The surface that this nanobody covers on its target, a DUF433 domain-containing protein, runs along a helix near the C-terminus and extends onto the tail that follows it and onto loops from earlier in the chain. It mixes exposed leucine and valine side chains with charged ones, many of them arginines.

Target sequence: MRHQAVKDKAPIHPYISRKKEICDGSPIIKRTRVRVIDIAIEYDRLGYSPDQIADAHPHLGLFQIHDALSYYYEHQEELDAEIASRKKALAELRREFVPKPEEPGE

Starting nanobody sequence: EVQLVESGGGLVQPGRSLTLSCAASGFTISGRIMGWYRQAPGKQRELVAAILGGLTIYADSVKGRFTISRDNAKNSIYLQMNSLRPEDTALYYCAAKKGEGSRDKYWGQGTQVTVSS

Folding the sequences together gives this model.
């Protein structure tokens, strides 16, 4: 009898996927471009309830939001590092020189 | 094609509020760094606020008074401007970074905000 103990770790997050071509492989809610870290930031760092998060994402159900949060905490070290990297990218905008308005940039 | 269209600017008295809107087309704003910039006459264009998902940053001069937000369903970002001051007078631009590591941006045409007695 073939033992499936390792393969019995089938994904426990039926609404989460990773695709390299979408959000650079960041975990997303399936069939959307909403990243798990987006949900995690709203819940864990901004203090919004799952109901408030659902209101802000009208195409998402509570089951998807809770699955994303579960995935986040299971992979928290990796995903916190991604959040920190994106915060750094935002902060760099404050130090960026911006062209004068008559040259709006291409 | 990519387009950013700002609206909501106008002439207001000090202490009043305005909400700016920016509708994006030709790309989805989800997962992209979006921002509001402003430029007063004779001044350099400066960052006002930026958003990436639930992460936000603000210029020190507007923190506590302005709030950037997004609505993925409408593919739009907003800037709620409260307690407006004459020094907030500027042409306000919506911007989207072309890539996460790129300094290149798509720009809207701008919407004028004038705060005057």
């Amino acid at each position: 009898m073939r033992h499936q103990a390792v393969k019995d770790k089938a994904p426990i997050h039926p609404y989460i996927s990773r695709k390299k071509e979408i959000c650079d492989g960041s975990p997303i809610i399936k069939r959307t471009r909403v990243r798990v870290i987006d949900i995690a930031i709203e819940y864990d760092r901004l203090g919004y309830s799952p109901d408030q998060i659902a209101d802000a994402h009208p195409h998402l159900g509570l089951f998807q939001i809770h699955d994303a949060l579960s995935y986040y905490y299971e992979h928290q070290e990796e995903l916190d590092a991604e959040i920190a990297s994106r915060k750094k990218a935002l902060a760099e905008l404050r130090r960026e020189f911006v062209p004068k308005p008559e040259e709006p940039g291409e | 094609e990519v387009q950013l269209v700002e609206s909501g600017g106008g002439l207001v008295q000090p202490g009043r509020s305005l909400t700016l809107s920016c509708a994006a087309s030709g790309f989805t704003i989800s997962g992209r760094i979006m921002g509001w910039y402003r430029q007063a006459p004779g001044k350099q264009r400066e960052l006002v606020a930026a958003i990436l998902g639930g992460l936000t940053i603000y210029a020190d001069s507007v923190k506590g008074r302005f709030t950037i937000s997004r609505d993925n369903a409408k593919n739009s970002i907003y800037l709620q401007m409260n307690s407006l001051r004459p020094e907030d007078t500027a042409l306000y631009y919506c911007a989207a970074k072309k890539g996460e590591g790129s300094r290149d941006k798509y720009w809207g045409q701008g919407t004028q905000v004038t705060v005057s007695s």

Residues are numbered sequentially along each chain, not by an antibody scheme. All structures and effects on binding described here are computed predictions, and none comes from a laboratory measurement. Each mutant is made from the running best, initially the starting design, and is compared with it.

The first mutant combines S30I in CDR1 with G101K in CDR3. Binder Ser30 hydrogen-bonds to the backbone of target Arg33, while Gly101 has no steady partner. For this variant, we expect binding to be stronger than the running best's, and both mutations are carried forward. Ile30 rests against target Arg33 and Val34, and Lys101 grazes target Asp24. Binder Leu52 and Glu100 also gain contacts with target Arg35, although binder Arg32 comes near the like charge of target Arg33. The added nonpolar packing may help, but neither mutation can be credited alone.

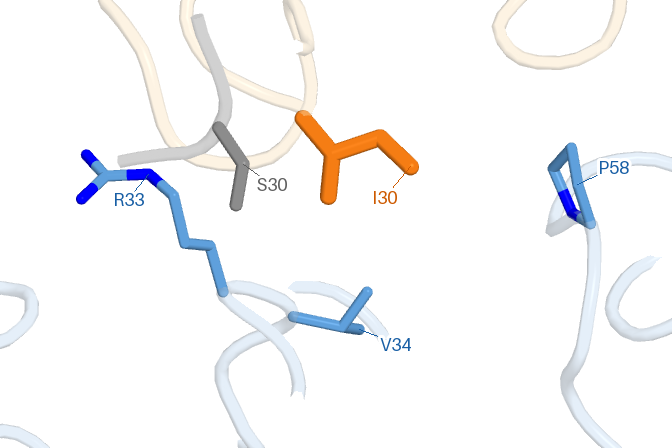
S30I with target Arg33, Val34 and Pro58, showing the old side chain in gray, the new one in orange and the target's residues in blue. Only one of the repeated predictions is pictured each time, with dashes for its possible hydrogen bonds; a bond that most other predictions lack is treated as absent in the text.

The next mutant pairs G31W in CDR1 with A59Q in CDR2. Gly31 lightly touches target Cys23 and Arg33, as Ala59 does target Arg94. With these mutations, the binder is predicted to hold the target far more loosely. It has no reliable pose, so new contacts cannot be assigned. Tryptophan may be too large for the space beside the target loops, though a contribution from A59Q cannot be excluded.

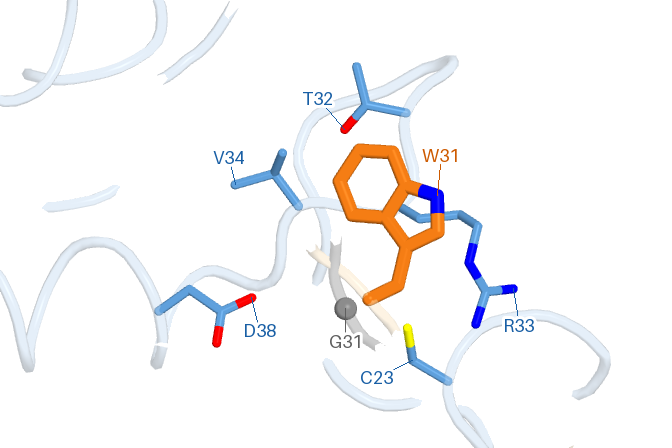
G31W laid onto the earlier design's pose, with target Cys23, Thr32, Arg33, Val34 and Asp38.

A50L enlarges a CDR2 alanine that just reaches Leu90 and Leu93 on the target helix. If the binder acquires A50L, the complex is expected to be less stable. Leu50 packs against both leucines, and binder Lys97 and Arg103 gain contacts with target Leu93 and Glu96, respectively. However, framework Gln44 loses target Phe97 and framework Leu47 loses target Leu93. The extra bulk seems to gain its own packing at the framework's expense.

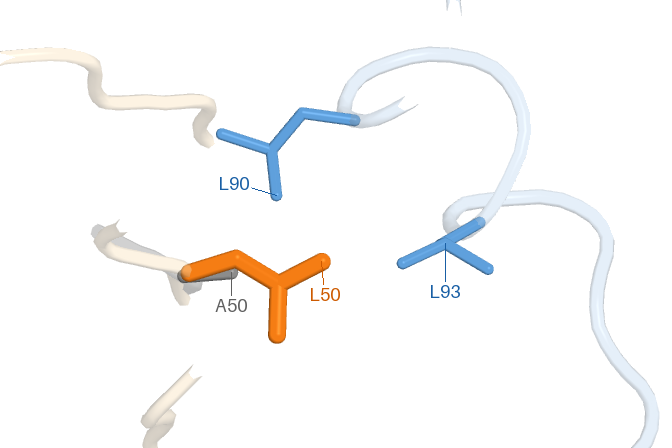
A50L with target Leu90 and Leu93.

R103W replaces a CDR3 arginine in marginal contact with target Glu96. Its predicted effect is to reduce binding. Trp103 lies against target Leu93 and Glu96, and the pose shifts, so that binder Tyr37 hydrogen-bonds to Glu96 while binder Leu52 leaves target Arg35. Accommodating the ring, along with removing a positive charge near a glutamate, may cost more than the new contacts return.

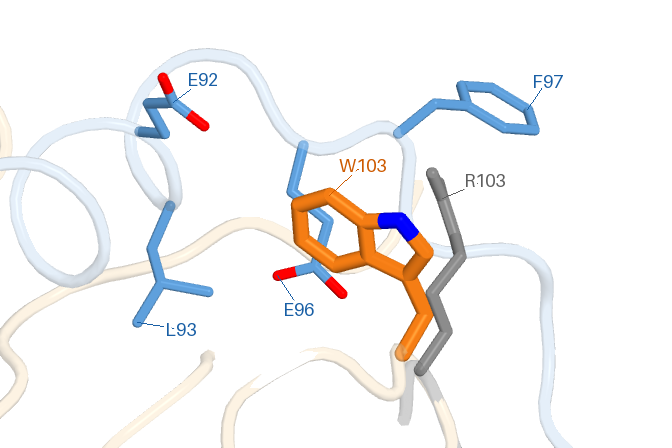
R103W with target Glu92, Leu93, Glu96 and Phe97.

K97L and K105L together make two CDR3 lysines nonpolar. Lys97 brushes target Leu93, and Lys105 forms a salt bridge with target Glu96. The binder bearing both is predicted to engage the target far less tightly than the running best does. No dependable pose emerges. Leucine cannot maintain the salt bridge, which is a plausible cause, but the two mutations are not tested separately.

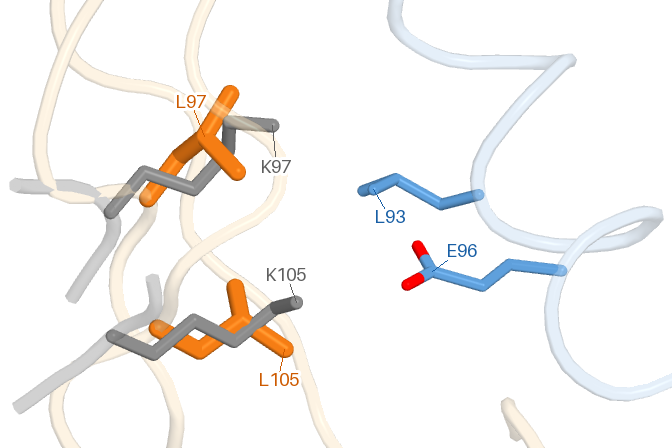
K105L and K97L with target Leu93 and Glu96.

I57K puts a positive charge in CDR2, where Ile57 lies across Leu90, Ala91 and Arg94 of the target helix. When binding is computed for this mutant, the result is a large loss relative to the running best. The binder can no longer be placed with confidence. Lysine probably suits this site poorly because it would bring its charge close to that of target Arg94.

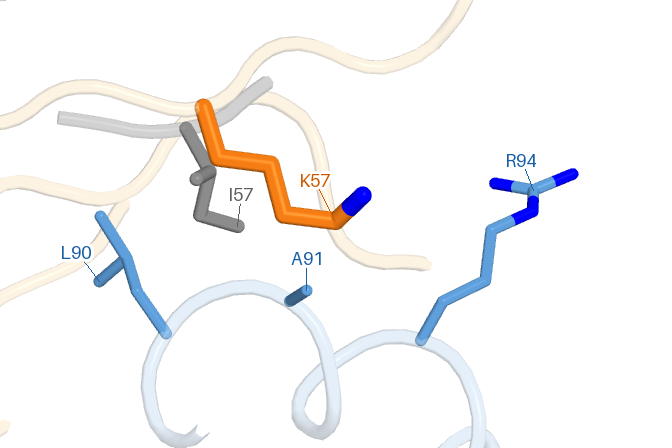
I57K with target Leu90, Ala91 and Arg94.

L55V in CDR2 is combined with K97M in CDR3. Leu55 nestles among target Ile41, Arg86 and Lys87, whereas Lys97 only skims target Leu93. We expect this variant to bind much more weakly than the running best. Its pose is too uncertain to interpret. The shorter valine may fail to fill the space that leucine occupies, although the loss of the lysine could also matter.

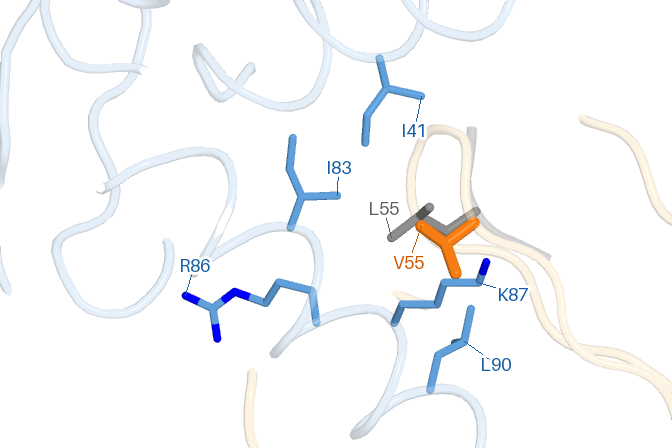
L55V laid onto the earlier design's pose, with target Ile41, Ile83, Arg86, Lys87 and Leu90.

T56I in CDR2 accompanies E100K in CDR3. Thr56 makes slight contact with target Leu90, while Glu100 forms salt bridges with target Arg35 and Arg86 and packs against the latter. This mutant is modelled as binding the target far more loosely, and it settles into no clear pose. Reversing a charge held between two arginines is the likelier cause, though the share due to T56I is unknown.

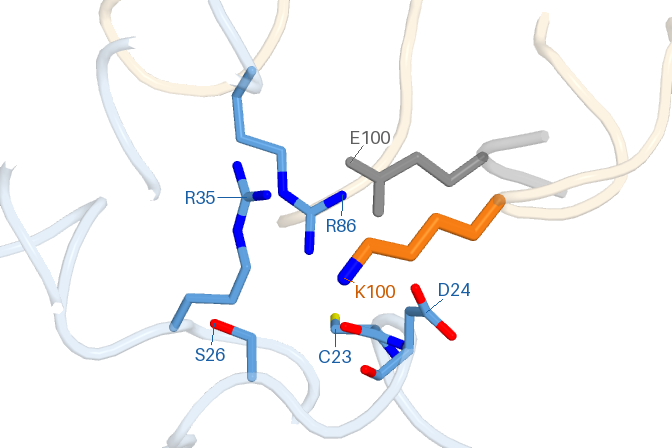
E100K laid onto the earlier design's pose, with target Cys23, Asp24, Ser26, Arg35 and Arg86.

L52N substitutes a polar amide for a CDR2 leucine that rests on target Arg35, Arg86 and Leu90. Once the binder acquires L52N, the complex is predicted to be more stable, and this mutant becomes the running best. Asn52 hydrogen-bonds to Arg35 and still touches Leu90. The backbone of binder Gly31 gains a hydrogen bond to target Arg33, and binder Ala50 takes over from Ile33 in packing against target Leu90. A site flanked by arginines appears to prefer a hydrogen-bond acceptor to a hydrocarbon.

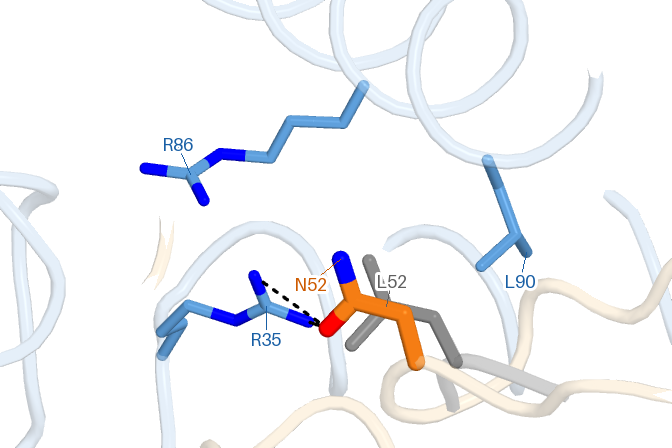
L52N with target Arg35, Arg86 and Leu90.

I57E introduces a negative charge at the CDR2 isoleucine that covers target Leu90, Ala91 and Arg94. The binder bearing I57E is expected to engage the target about as tightly as the running best does, and Ile57 is retained. Glu57 keeps the contacts with Leu90 and Ala91 and adds a salt bridge to Arg94, while binder Ala50 loses its packing on Leu90. The bridge may only repay the cost of partly burying a carboxylate. The contrast with I57K suggests that the sign of the charge matters here.

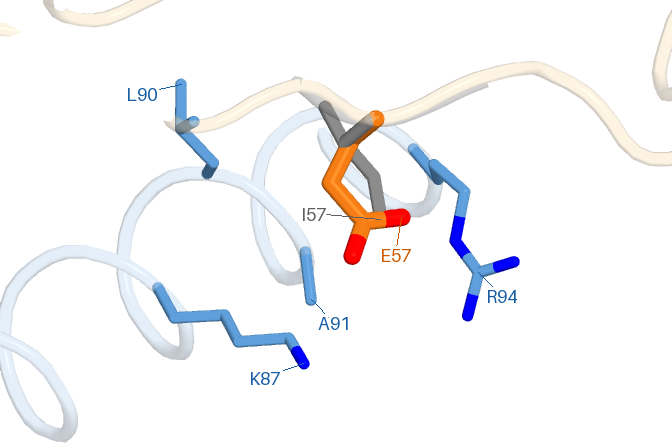
I57E with target Lys87, Leu90, Ala91 and Arg94.

G31E adds an acidic side chain to the CDR1 glycine whose backbone now hydrogen-bonds to target Arg33. The computed result for binding is a loss relative to the running best. Glu31 packs against Arg33 and forms a salt bridge with it, but binder Ile30 loses both its backbone hydrogen bond and its packing there, and binder Ala50 parts from target Leu90. The new ion pair apparently does not make up for disturbing the close fit of the loop.

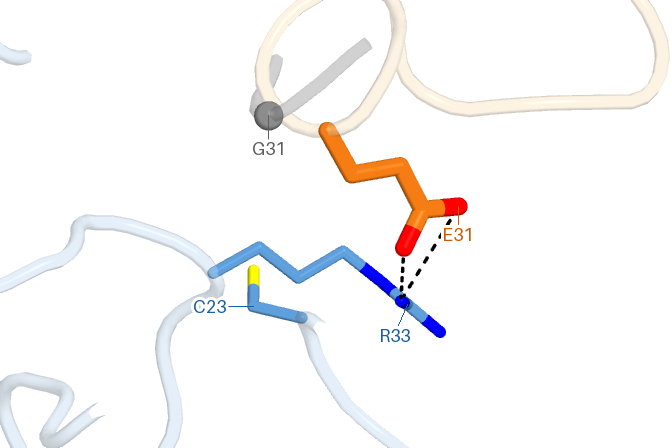
G31E with target Cys23 and Arg33.

E100R reverses the charge of the CDR3 glutamate, which at this stage touches target Cys23 and pairs with target Arg86. For this variant, we expect binding to be far weaker than the running best's. Arg100 forms a salt bridge with target Asp24 but sits close to the positive Arg86, and the hydrogen bond from binder Gly31 to target Arg33 disappears. Pairing with Arg86 seems to be worth more than pairing with Asp24.

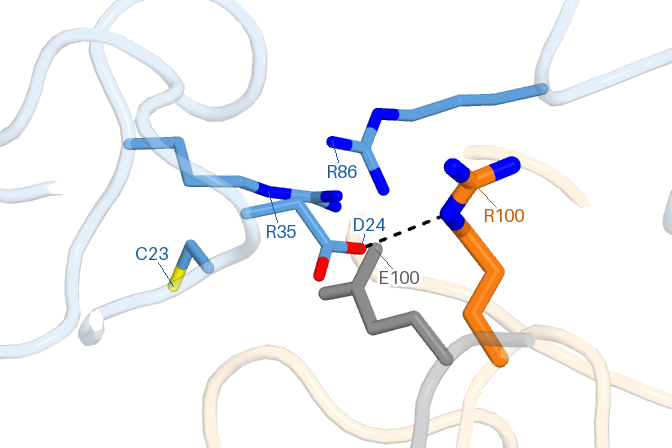
E100R with target Cys23, Asp24, Arg35 and Arg86.

I30K in CDR1 is tried together with L55V in CDR2. Ile30 holds target Arg33 through packing and a backbone hydrogen bond, and Leu55 contacts target Ile41, Arg86 and Lys87. With this pair, the binder is predicted to grip the target much more loosely. It adopts a different pose, in which Lys30 has no steady contact and Val55 lies against target Arg86, Ala89, Leu90 and Leu93. Repulsion between the lysine and target Arg33, a poorer fit of valine, or both could drive the rearrangement.

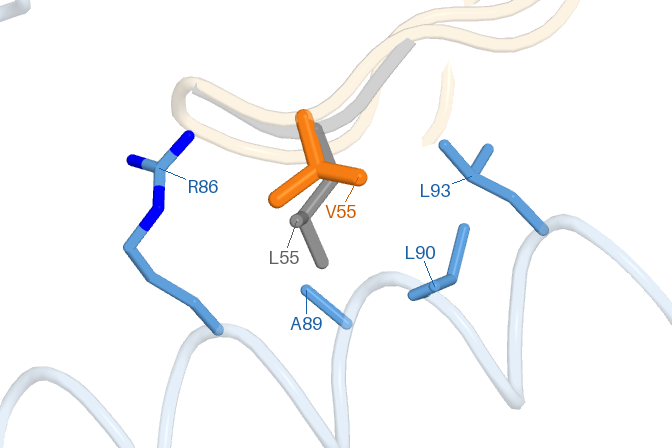
L55V with the old binder laid onto the new pose, alongside target Arg86, Ala89, Leu90 and Leu93.

N52D turns the CDR2 amide into a carboxylate of nearly the same shape. Asn52 hydrogen-bonds to target Arg35 and rests on target Leu90. With N52D in place, the complex is expected to be more stable, and the mutation is carried forward. Asp52 forms salt bridges with target Arg35 and Arg86 while keeping the Leu90 contact. Because size hardly changes, charge complementarity is the likely source of the gain.

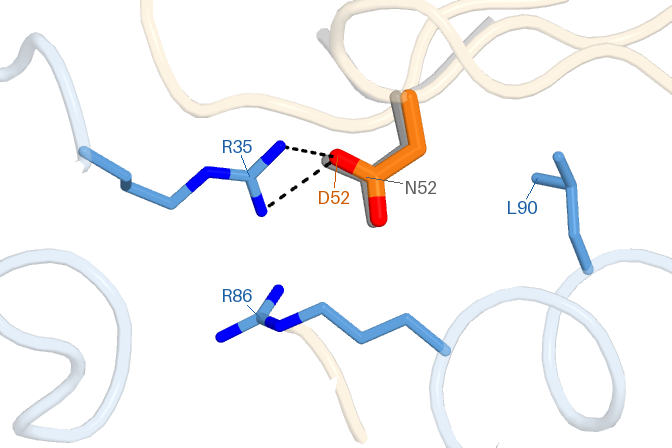
N52D with target Arg35, Arg86 and Leu90.

I33F in CDR1 comes with K97S in CDR3. Ile33 now only grazes target Leu90 and Leu93, and Lys97 grazes the latter. What the pair does, as modelled, is reduce binding. Phe33 packs against target Arg86, Ala89 and Leu90, while Ser97 has no steady partner. Binder Gly31 loses its hydrogen bond to target Arg33 and binder Ala50 loses target Leu90, although binder Glu100 is no longer near the like charge of target Asp24. The ring may displace neighboring contacts, but its effect cannot be separated from that of K97S.

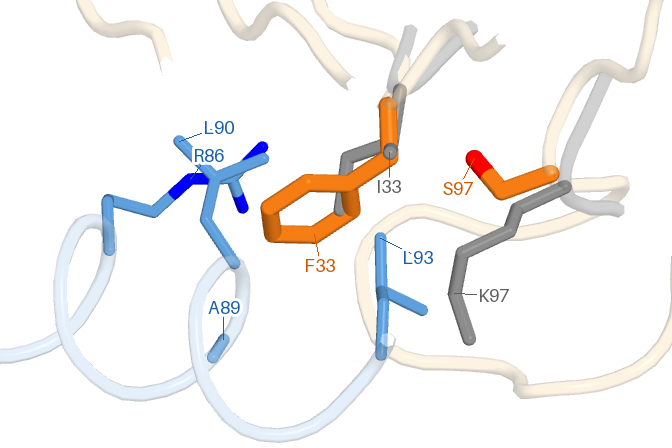
I33F and K97S with target Arg86, Ala89, Leu90 and Leu93.

I30V shortens the CDR1 isoleucine that packs against target Arg33 and Val34 and makes a backbone hydrogen bond to Arg33. The binder bearing I30V is predicted to engage the target about as tightly as the running best does, and Ile30 stays. Val30 preserves all of these contacts, which suggests that a smaller branched nonpolar side chain is sufficient.

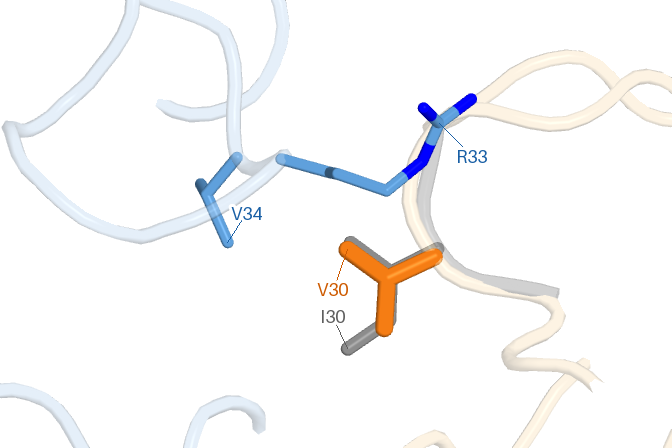
I30V with target Arg33 and Val34.

I51V in CDR2 is paired with E100R in CDR3. Ile51 scarcely reaches target Leu90, while Glu100 bridges to target Arg86 and lies near target Asp24. Computed binding shows a loss relative to the running best. Val51 remains peripheral, and Arg100 again pairs with Asp24 while facing the like charge of Arg86. The earlier single E100R mutant points to the charge reversal as the probable cause.

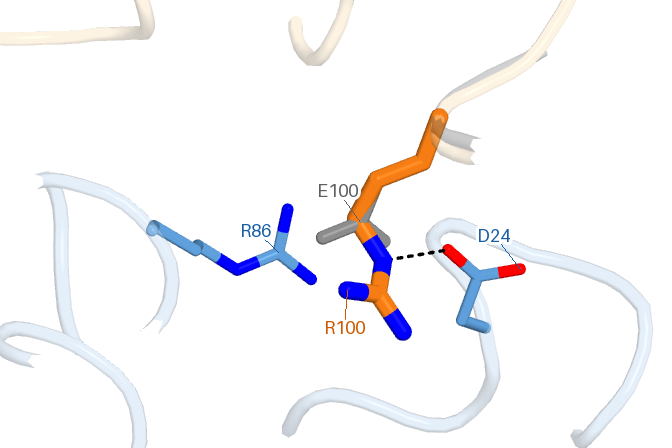
E100R with target Asp24 and Arg86.

G31W is now made alone, at the CDR1 glycine whose backbone bonds to target Arg33. We expect this variant to bind far more weakly than the running best. Trp31 packs against target Cys23 and Arg33, but the backbone hydrogen bonds from binder positions 30 and 31 are both lost. Binder Arg32 no longer lies near target Arg33, yet that relief appears insufficient. Together with G31E, this suggests that a side chain here interferes with the approach of the CDR1 backbone.

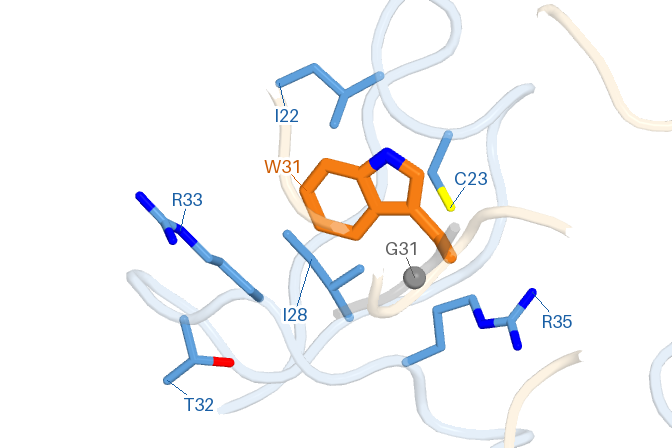
G31W with target Ile22, Cys23, Ile28, Thr32, Arg33 and Arg35.

The best design overall carries S30I, G101K and L52D, the last reached by way of asparagine. It is predicted to bind far better than the starting design, and its interface is modelled with confidence.

Final nanobody sequence: EVQLVESGGGLVQPGRSLTLSCAASGFTIIGRIMGWYRQAPGKQRELVAAIDGGLTIYADSVKGRFTISRDNAKNSIYLQMNSLRPEDTALYYCAAKKGEKSRDKYWGQGTQVTVSS

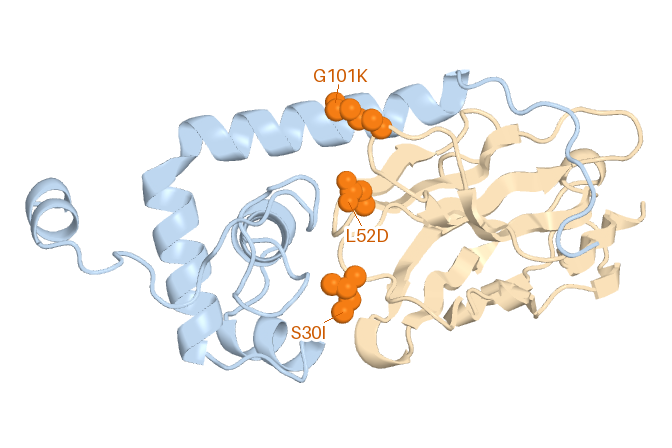
The whole final complex, with the target in pale blue, the binder in pale orange and the side chains that differ from the start as orange spheres.

The predictions favor a binder that meets target Arg35 and Arg86 with acidic side chains. The clearest case is binder position 52, where aspartate outperforms asparagine and asparagine outperforms leucine. Glutamate is likewise preferred to a basic residue at binder position 100, despite the nearby target Asp24. At target Arg33 and Val34, the favored CDR1 has isoleucine or valine at position 30 and glycine at position 31, leaving its backbone free to hydrogen-bond.

Along the target helix, the favored design packs through binder Leu47, Ala50, Leu55 and Ile57, with glutamate tolerated at position 57. Framework Tyr37, Gln44, Arg45 and Trp107 cover the target tail around Phe97 and Val98, though none of them is varied here, and binder Arg103 and Lys105 pair with target Glu96. Replacing binder Leu55, Lys97 or Lys105 always accompanies a predicted loss, but only double mutants test these positions. The predictions argue against positive charge at binder positions 57 and 100, added side chains at position 31, and large nonpolar residues at positions 50 and 103, where new contacts come at the price of existing ones.